Scientist: The target is a mycothiol-dependent maleylpyruvate isomerase metal-binding domain-containing protein from Chloroflexota: MYHNREEVIERTIREFELLDHLVANLTKDDWERRLLRPETKDPWTVKDALAHITHWKADIARSARGQRRPPEERGLNENDGNNLIYLRWRDRSPQEVLTWHRQVQEDVLAALRASPEEWFSARDRRQEWPYDLDGHSAYHRTKDIARALKTNTQGVQPDATKQAS

The starting design is an 84-residue minibinder: MSKYEEIEKGLESLEALYMGAFDNLSDEEFEAFVEKLRDLASGGLSDEVREKIKEELKKVIPASLAGKVDELLEDVVAIIRKYL

The two are predicted to dock like this:
């Protein structure tokens, strides 16, 4: 299945708008909610999921510009690469991650607009361009962030004595 | 922008299809690798030259991409041909 630049840009913008809307007004407690992955062993929070989405968008933008991956990111397996990004951002504030999320979107759009059309004729693979831009973001947005935010905060039950007074 | 630099940029953009293809190479080794490919192709892209390029790719790509070397070769050859 082939893609074209205009379609990739449109999907990238649409996914960013959904993600940005979801995270724009989160409280401190929302940012700190742990993800509800059934099989995950990662200690990720909502903030960590946004940083993960953002990093991989930045990585694709770097590749589209023809720039080499930073040396410290080379040769890592998937788990080690994801852990490197988690450790890099775990102590950054939600505002720092939000700022980065918005900056990377501008970087991605610039890279897409500058890219030759043949970069969009990706072969049919799940991890090929442009799936890694919008599809990967949508996966973590829906399966991780949105699910964590929709779950009641683990049910602080009203104090029955307060209700009786 | 030199033709050498255009080939380097083209090869690195293939990371979108071949994650980590050149991660085993330092920046200096990557530059030397690109120069070697250009030298091999300097007289054209015959079947014999293509096989030599394929052997060079096998030396540098991670084992996870070994099953994709034929696809990668065609993409690499297309980039080199564009800038010969």
């Amino acid at each position: 299945m082939y893609h074209n630049r205009e379609e990739v840009i449109e999907r990238t913008i649409r996914e960013f708008e959904l993600l940005d809307h979801l995270v724009a007004n989160l409280t401190k407690d929302d940012w700190e909610r742990r993800l509800l992955r059934p099989e995950t062993k990662d200690p990720w929070t909502v903030k960590d999921a946004l940083a993960h989405i953002t990093h991989w968008k930045a990585d694709i933008a770097r590749s589209a510009r023809g720039q080499r991956r930073p040396p410290e990111e080379r040769g890592l397996n998937e788990n080690d690469g994801n852990n490197l990004i988690y450790l890099r951002w775990r102590d950054r504030s939600p505002q720092e991650v939000l700022t980065w999320h918005r900056q990377v979107q501008e970087d991605v759009l610039a890279a897409l607009r500058a890219s030759p059309e043949e970069w969009f004729s990706a072969r049919d693979r799940r991890q090929e361009w442009p799936y890694d831009l919008d599809g990967h973001s949508a996966y973590h947005r829906t399966k991780d962030i949105a699910r964590a935010l929709k779950t009641n905060t683990q049910g602080v039950q009203p104090d029955a004595t307060k209700q009786a007074s | 922008m030199s033709k050498y630099e255009e080939i380097e940029k083209g090869l690195e953009s293939l990371e979108a299809l071949y994650m980590g293809a050149f991660d085993n190479l330092s920046d200096e080794e990557f530059e030397a690798f690109v120069e070697k490919l250009r030298d091999l192709a300097s007289g054209g892209l015959s079947d014999e030259v293509r096989e030599k390029i394929k052997e060079e790719l096998k030396k540098v790509i991670p084992a996870s991409l070994a099953g994709k070397v034929d696809e990668l070769l065609e993409d690499v050859v297309a980039i080199i041909r564009k800038y010969l």

What is the site like?

Colleague: It combines helix residues such as W56, R62 and S63 with arginine-rich loops. The binder's first helix lies against target S63, its next loop and second helix meet R68, R69 and R74, and its fourth helix reaches R123. All structures and outcomes here are model predictions, untested by experiment. Each mutant is compared with the reference, the best design so far.

Scientist: What does S13->M do in the binder's first helix?

Colleague: It is predicted to be tolerated, with no real change, so the start remains the reference. Serine only grazes target S63, G66 and W119, whereas methionine rests against A64 and W119, and binder L17 gains contact with target Y131. The extra packing brings no evident benefit.

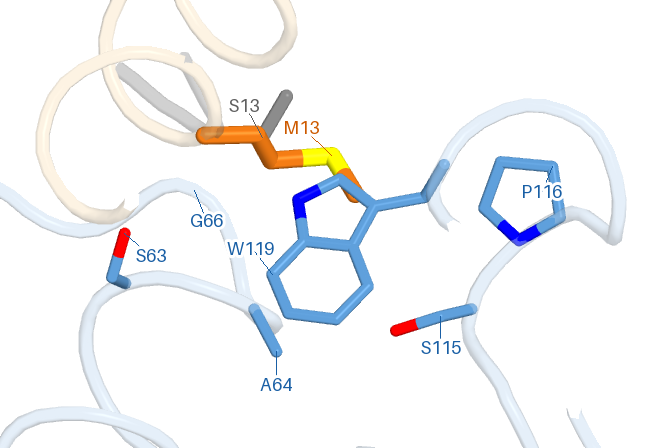
S13->M, with the old side chain gray, the new one orange, and target residues including S63, A64 and W119 blue. In every panel, a dashed line is a polar contact in that particular model; the discussion ignores those that don't recur across predictions.

Scientist: And its neighbor, E12->A?

Colleague: The modelled interaction gets much stronger, and this mutant becomes the reference. Glutamate had a salt bridge to target R62, a backbone hydrogen bond to S63 and packing against G66, Q67 and R68. Alanine keeps only G66, while binder E15 trades its salt bridge with target R69 for a hydrogen bond to that residue's backbone. The contacts don't readily explain the gain; perhaps a small residue lets the helix settle better.

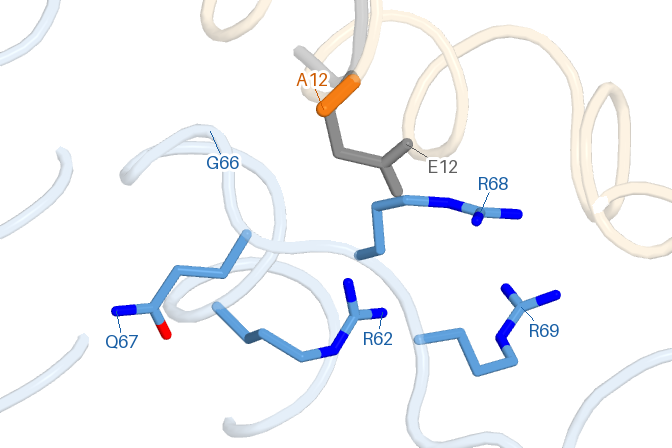
E12->A beside target R62, G66, Q67, R68 and R69.

Scientist: What about F22->Q in the following loop?

Colleague: It comes out far behind in the prediction and is dropped. Phenylalanine's backbone hydrogen-bonds to target R68, but the mutant cannot be placed reliably, so there are no new contacts to compare. The aromatic ring may help hold the loop in shape.

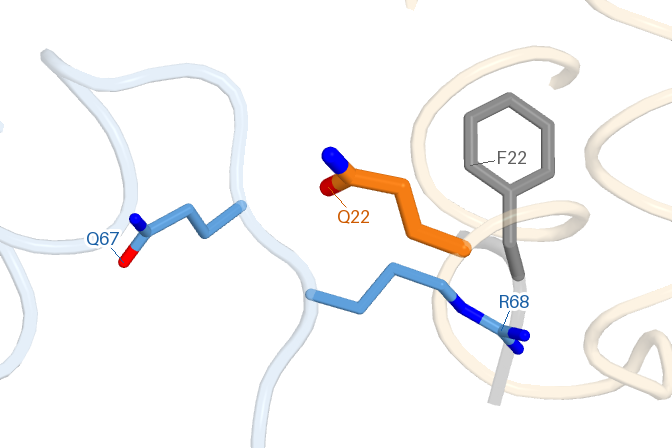
F22->Q with target Q67 and R68.

Scientist: How does K82->R fare in the fourth helix?

Colleague: The calculation finds little difference, and lysine stays. Its salt bridge to target E118 gives way to a glancing contact between arginine and P116, and binder D23 stops packing against target G75. That bridge seems dispensable.

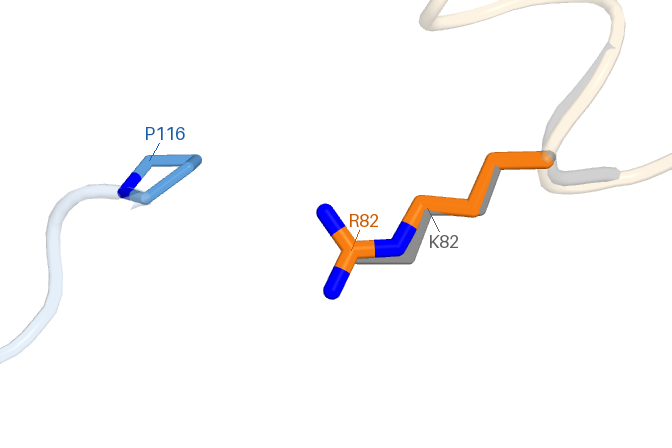
K82->R near target P116, with the old binder overlaid on the new pose.

Scientist: Back in the loop, what happens with Y18->D?

Colleague: It is predicted to weaken binding greatly, so tyrosine is kept. Tyrosine just brushes target R123 and R125, and aspartate brushes only R123. Binder A16 loses its backbone hydrogen bond to target S63, though S13 gains a bond to S63 and A12 meets R68. Tyrosine may support the binder's own structure, which would explain why an acid fails even near arginines.

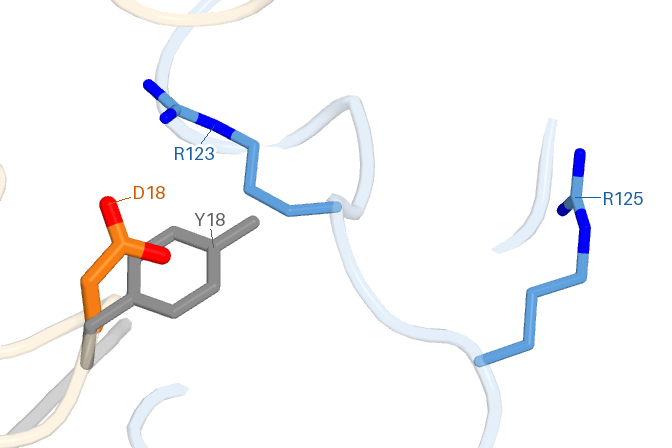
Y18->D with target R123 and R125.

Scientist: And E71->D in the fourth helix?

Colleague: That comes out level in the prediction, leaving the reference unchanged. Glutamate has no lasting target contact, while the shorter aspartate lies against R123. Binder S13 and A16 gain packing on target A64 and S63 respectively, but E15 loses its bond to R69's backbone, so the changes may cancel.

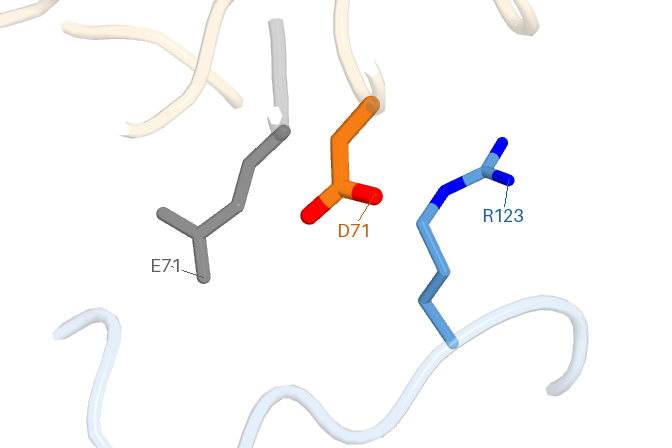
E71->D beside target R123.

Scientist: What about E71->G?

Colleague: The modelled interaction is about the same, and glutamate stays. Neither residue holds a contact with the target, so simply removing this side chain appears to achieve little.

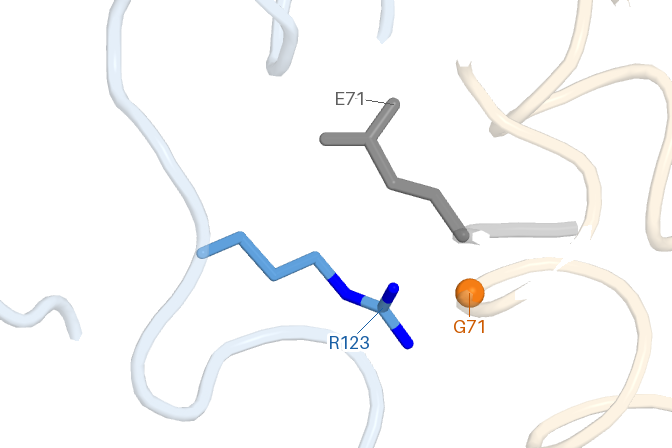
E71->G with target R123.

Scientist: What does M19->N do in the loop?

Colleague: It is predicted to be tolerated without advantage and isn't carried forward. Methionine's packing against target W56 is replaced by a hydrogen bond from asparagine to R69, and binder A12 picks up target R68. A polar contact may compensate for the hydrophobic one.

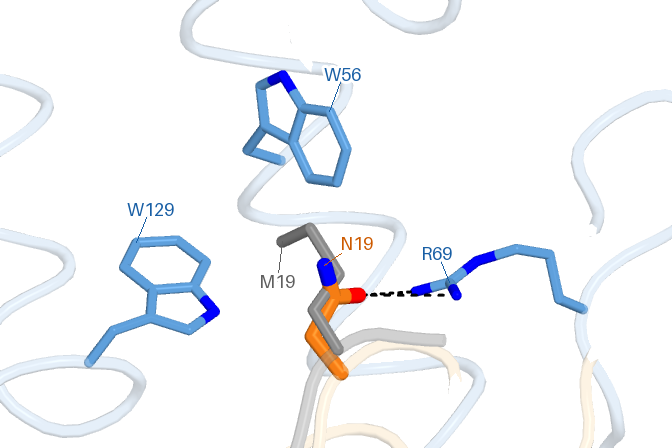
M19->N among target W56, R69 and W129.

Scientist: And S13->E together with A16->P, both in the first helix?

Colleague: The pair is strongly disfavored by the calculation, and neither is kept. Position 13 exchanges its backbone hydrogen bond to target S63 for packing on A64. Proline still touches target P130 and rests on S63, but loses alanine's backbone bond to S63. Proline lacks an amide hydrogen and can distort helices, making it a plausible cause, but neither mutation is seen alone.

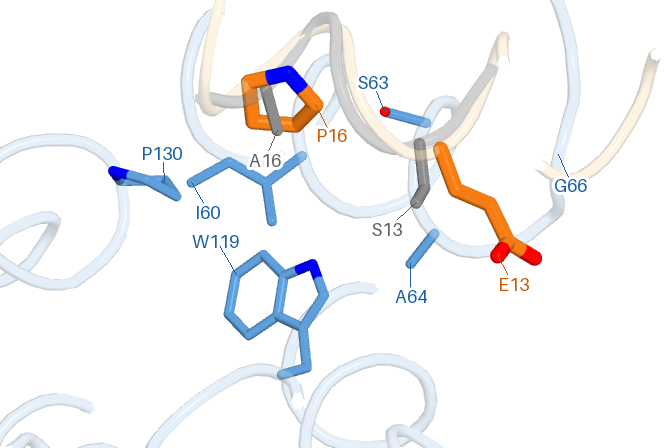
S13->E and A16->P with target residues including S63, A64, W119 and P130.

Scientist: How about L17->A in the first helix with R38->A in the second?

Colleague: Together they are predicted to strengthen binding, and both join the reference. Leucine lay against target P130 and Y131; alanine instead makes a backbone hydrogen bond to Q127, and binder A12 gains target Q67 and R68. Position 38 has no persistent target contact either way. A closer fit or less positive charge near an arginine-rich site could help, but the credit can't be divided.

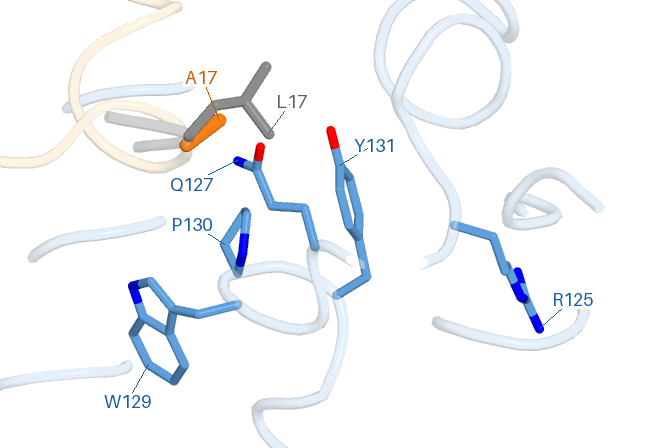
L17->A with target residues including Q127, P130 and Y131.

Scientist: What does E71->S do on that background?

Colleague: It comes out ahead in the prediction and is carried forward. Serine settles against target R123, where glutamate made no steady contact. Aspartate also reached R123 and glycine also removed the charge, yet neither helped. A small, neutral side chain that still touches may be the answer, although those mutants had an earlier reference.

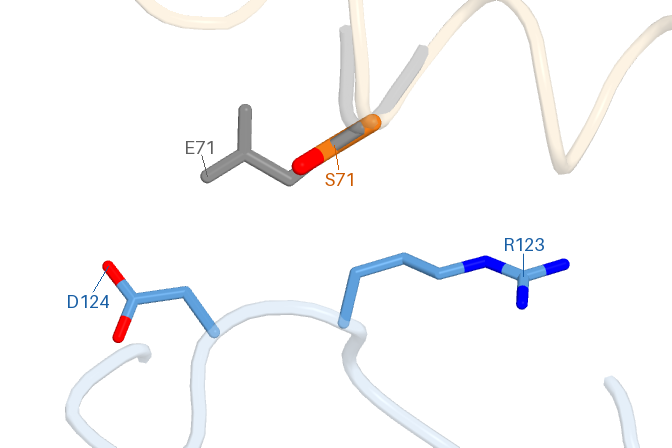
E71->S beside target R123 and D124.

Scientist: Further along the fourth helix, what about A78->Y?

Colleague: The modelled interaction gets weaker, so alanine stays. Alanine hardly reaches target R123, while tyrosine packs against E118 and hydrogen-bonds to it. However, binder E74 loses its packing on target R123, as does E15 on R68. The bulky ring may nudge the binder away from more useful contacts.

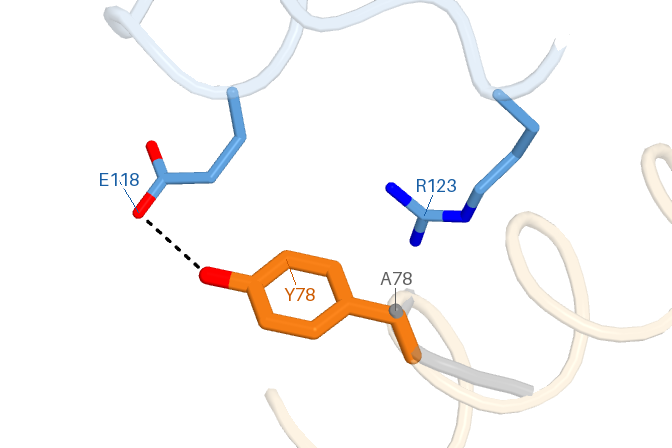
A78->Y with target E118 and R123.

Scientist: And E15->A in the first helix, combined with S26->E in the loop?

Colleague: That is predicted to be very damaging, and the reference stands. E15 formed salt bridges with target R62 and R68 and hydrogen bonds with S63 and R69; alanine merely skims S63. At position 26, a backbone hydrogen bond to target R68 fades to a faint contact. Binder A12 and M19 lose contacts too. Removing such a well-connected acid is a likely cause, though its effect isn't isolated.

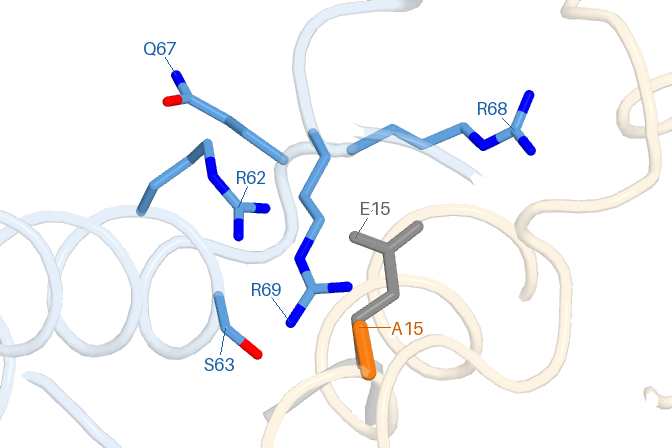
E15->A among target R62, S63, Q67, R68 and R69.

Scientist: What happens with F30->Y in the second helix?

Colleague: The calculation favors neither, so phenylalanine remains. Both rings lie against target R68, and the added hydroxyl seems to contribute little.

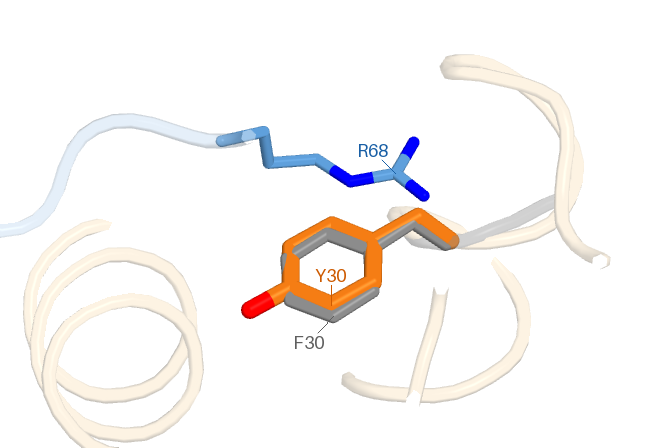
F30->Y beside target R68.

Scientist: And D23->Q in the loop?

Colleague: Predicted binding weakens sharply, and aspartate is retained. Glutamine keeps the hydrogen bond to target G75's backbone and packs there, but loses the salt bridge to R69 and the contact with R74. Binder E15 also loses its bridge to target R62. The negative charge probably anchors this loop among the arginines.

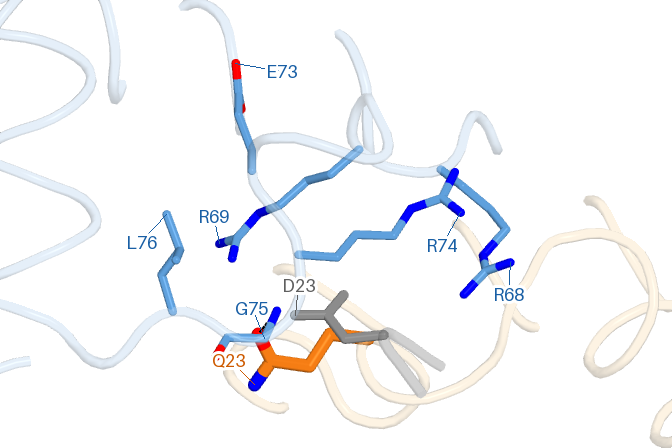
D23->Q with target residues including R69, R74 and G75.

Scientist: Which design is best overall?

Colleague: The one carrying E12->A, L17->A, R38->A and E71->S, which comes out far ahead of the start and has a confidently predicted interface: MSKYEEIEKGLASLEAAYMGAFDNLSDEEFEAFVEKLADLASGGLSDEVREKIKEELKKVIPASLAGKVDSLLEDVVAIIRKYL

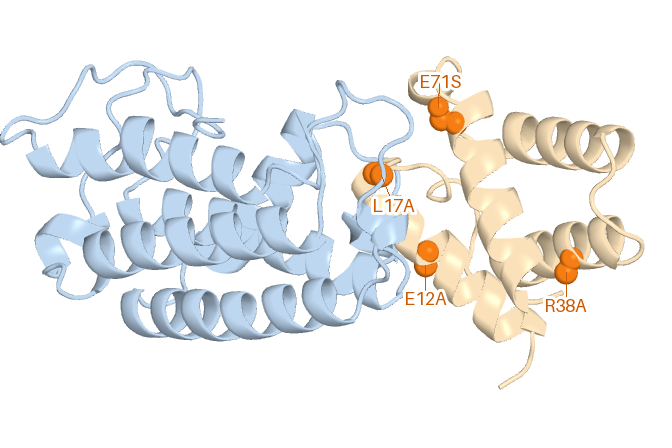
The final complex, with the target pale blue, the binder pale orange and side chains that differ from the start as orange spheres.

Scientist: So what does this target want from a binder?

Colleague: The predictions favor well-placed acids facing its arginines: binder E15 at target R62 and R68, D23 at R69, D27 at R68 and R74, and D75 at R123. Of these, only D23 is mutated alone, and the case for D27 and D75 rests on contacts. Target R68 also bonds to the binder's loop backbone and lies against an aromatic ring at position 30, either phenylalanine or tyrosine.

Elsewhere on the binder, the calculations favor small residues: alanine at 12 and 78, serine at 71, and alanines at 17 and 38 as a pair. Position 19 accepts methionine or asparagine. They disfavor glutamate at 12, swapping Y18 for aspartate or F22 for glutamine, neutralizing D23, tyrosine at 78, and the pairs S13->E with A16->P and E15->A with S26->E.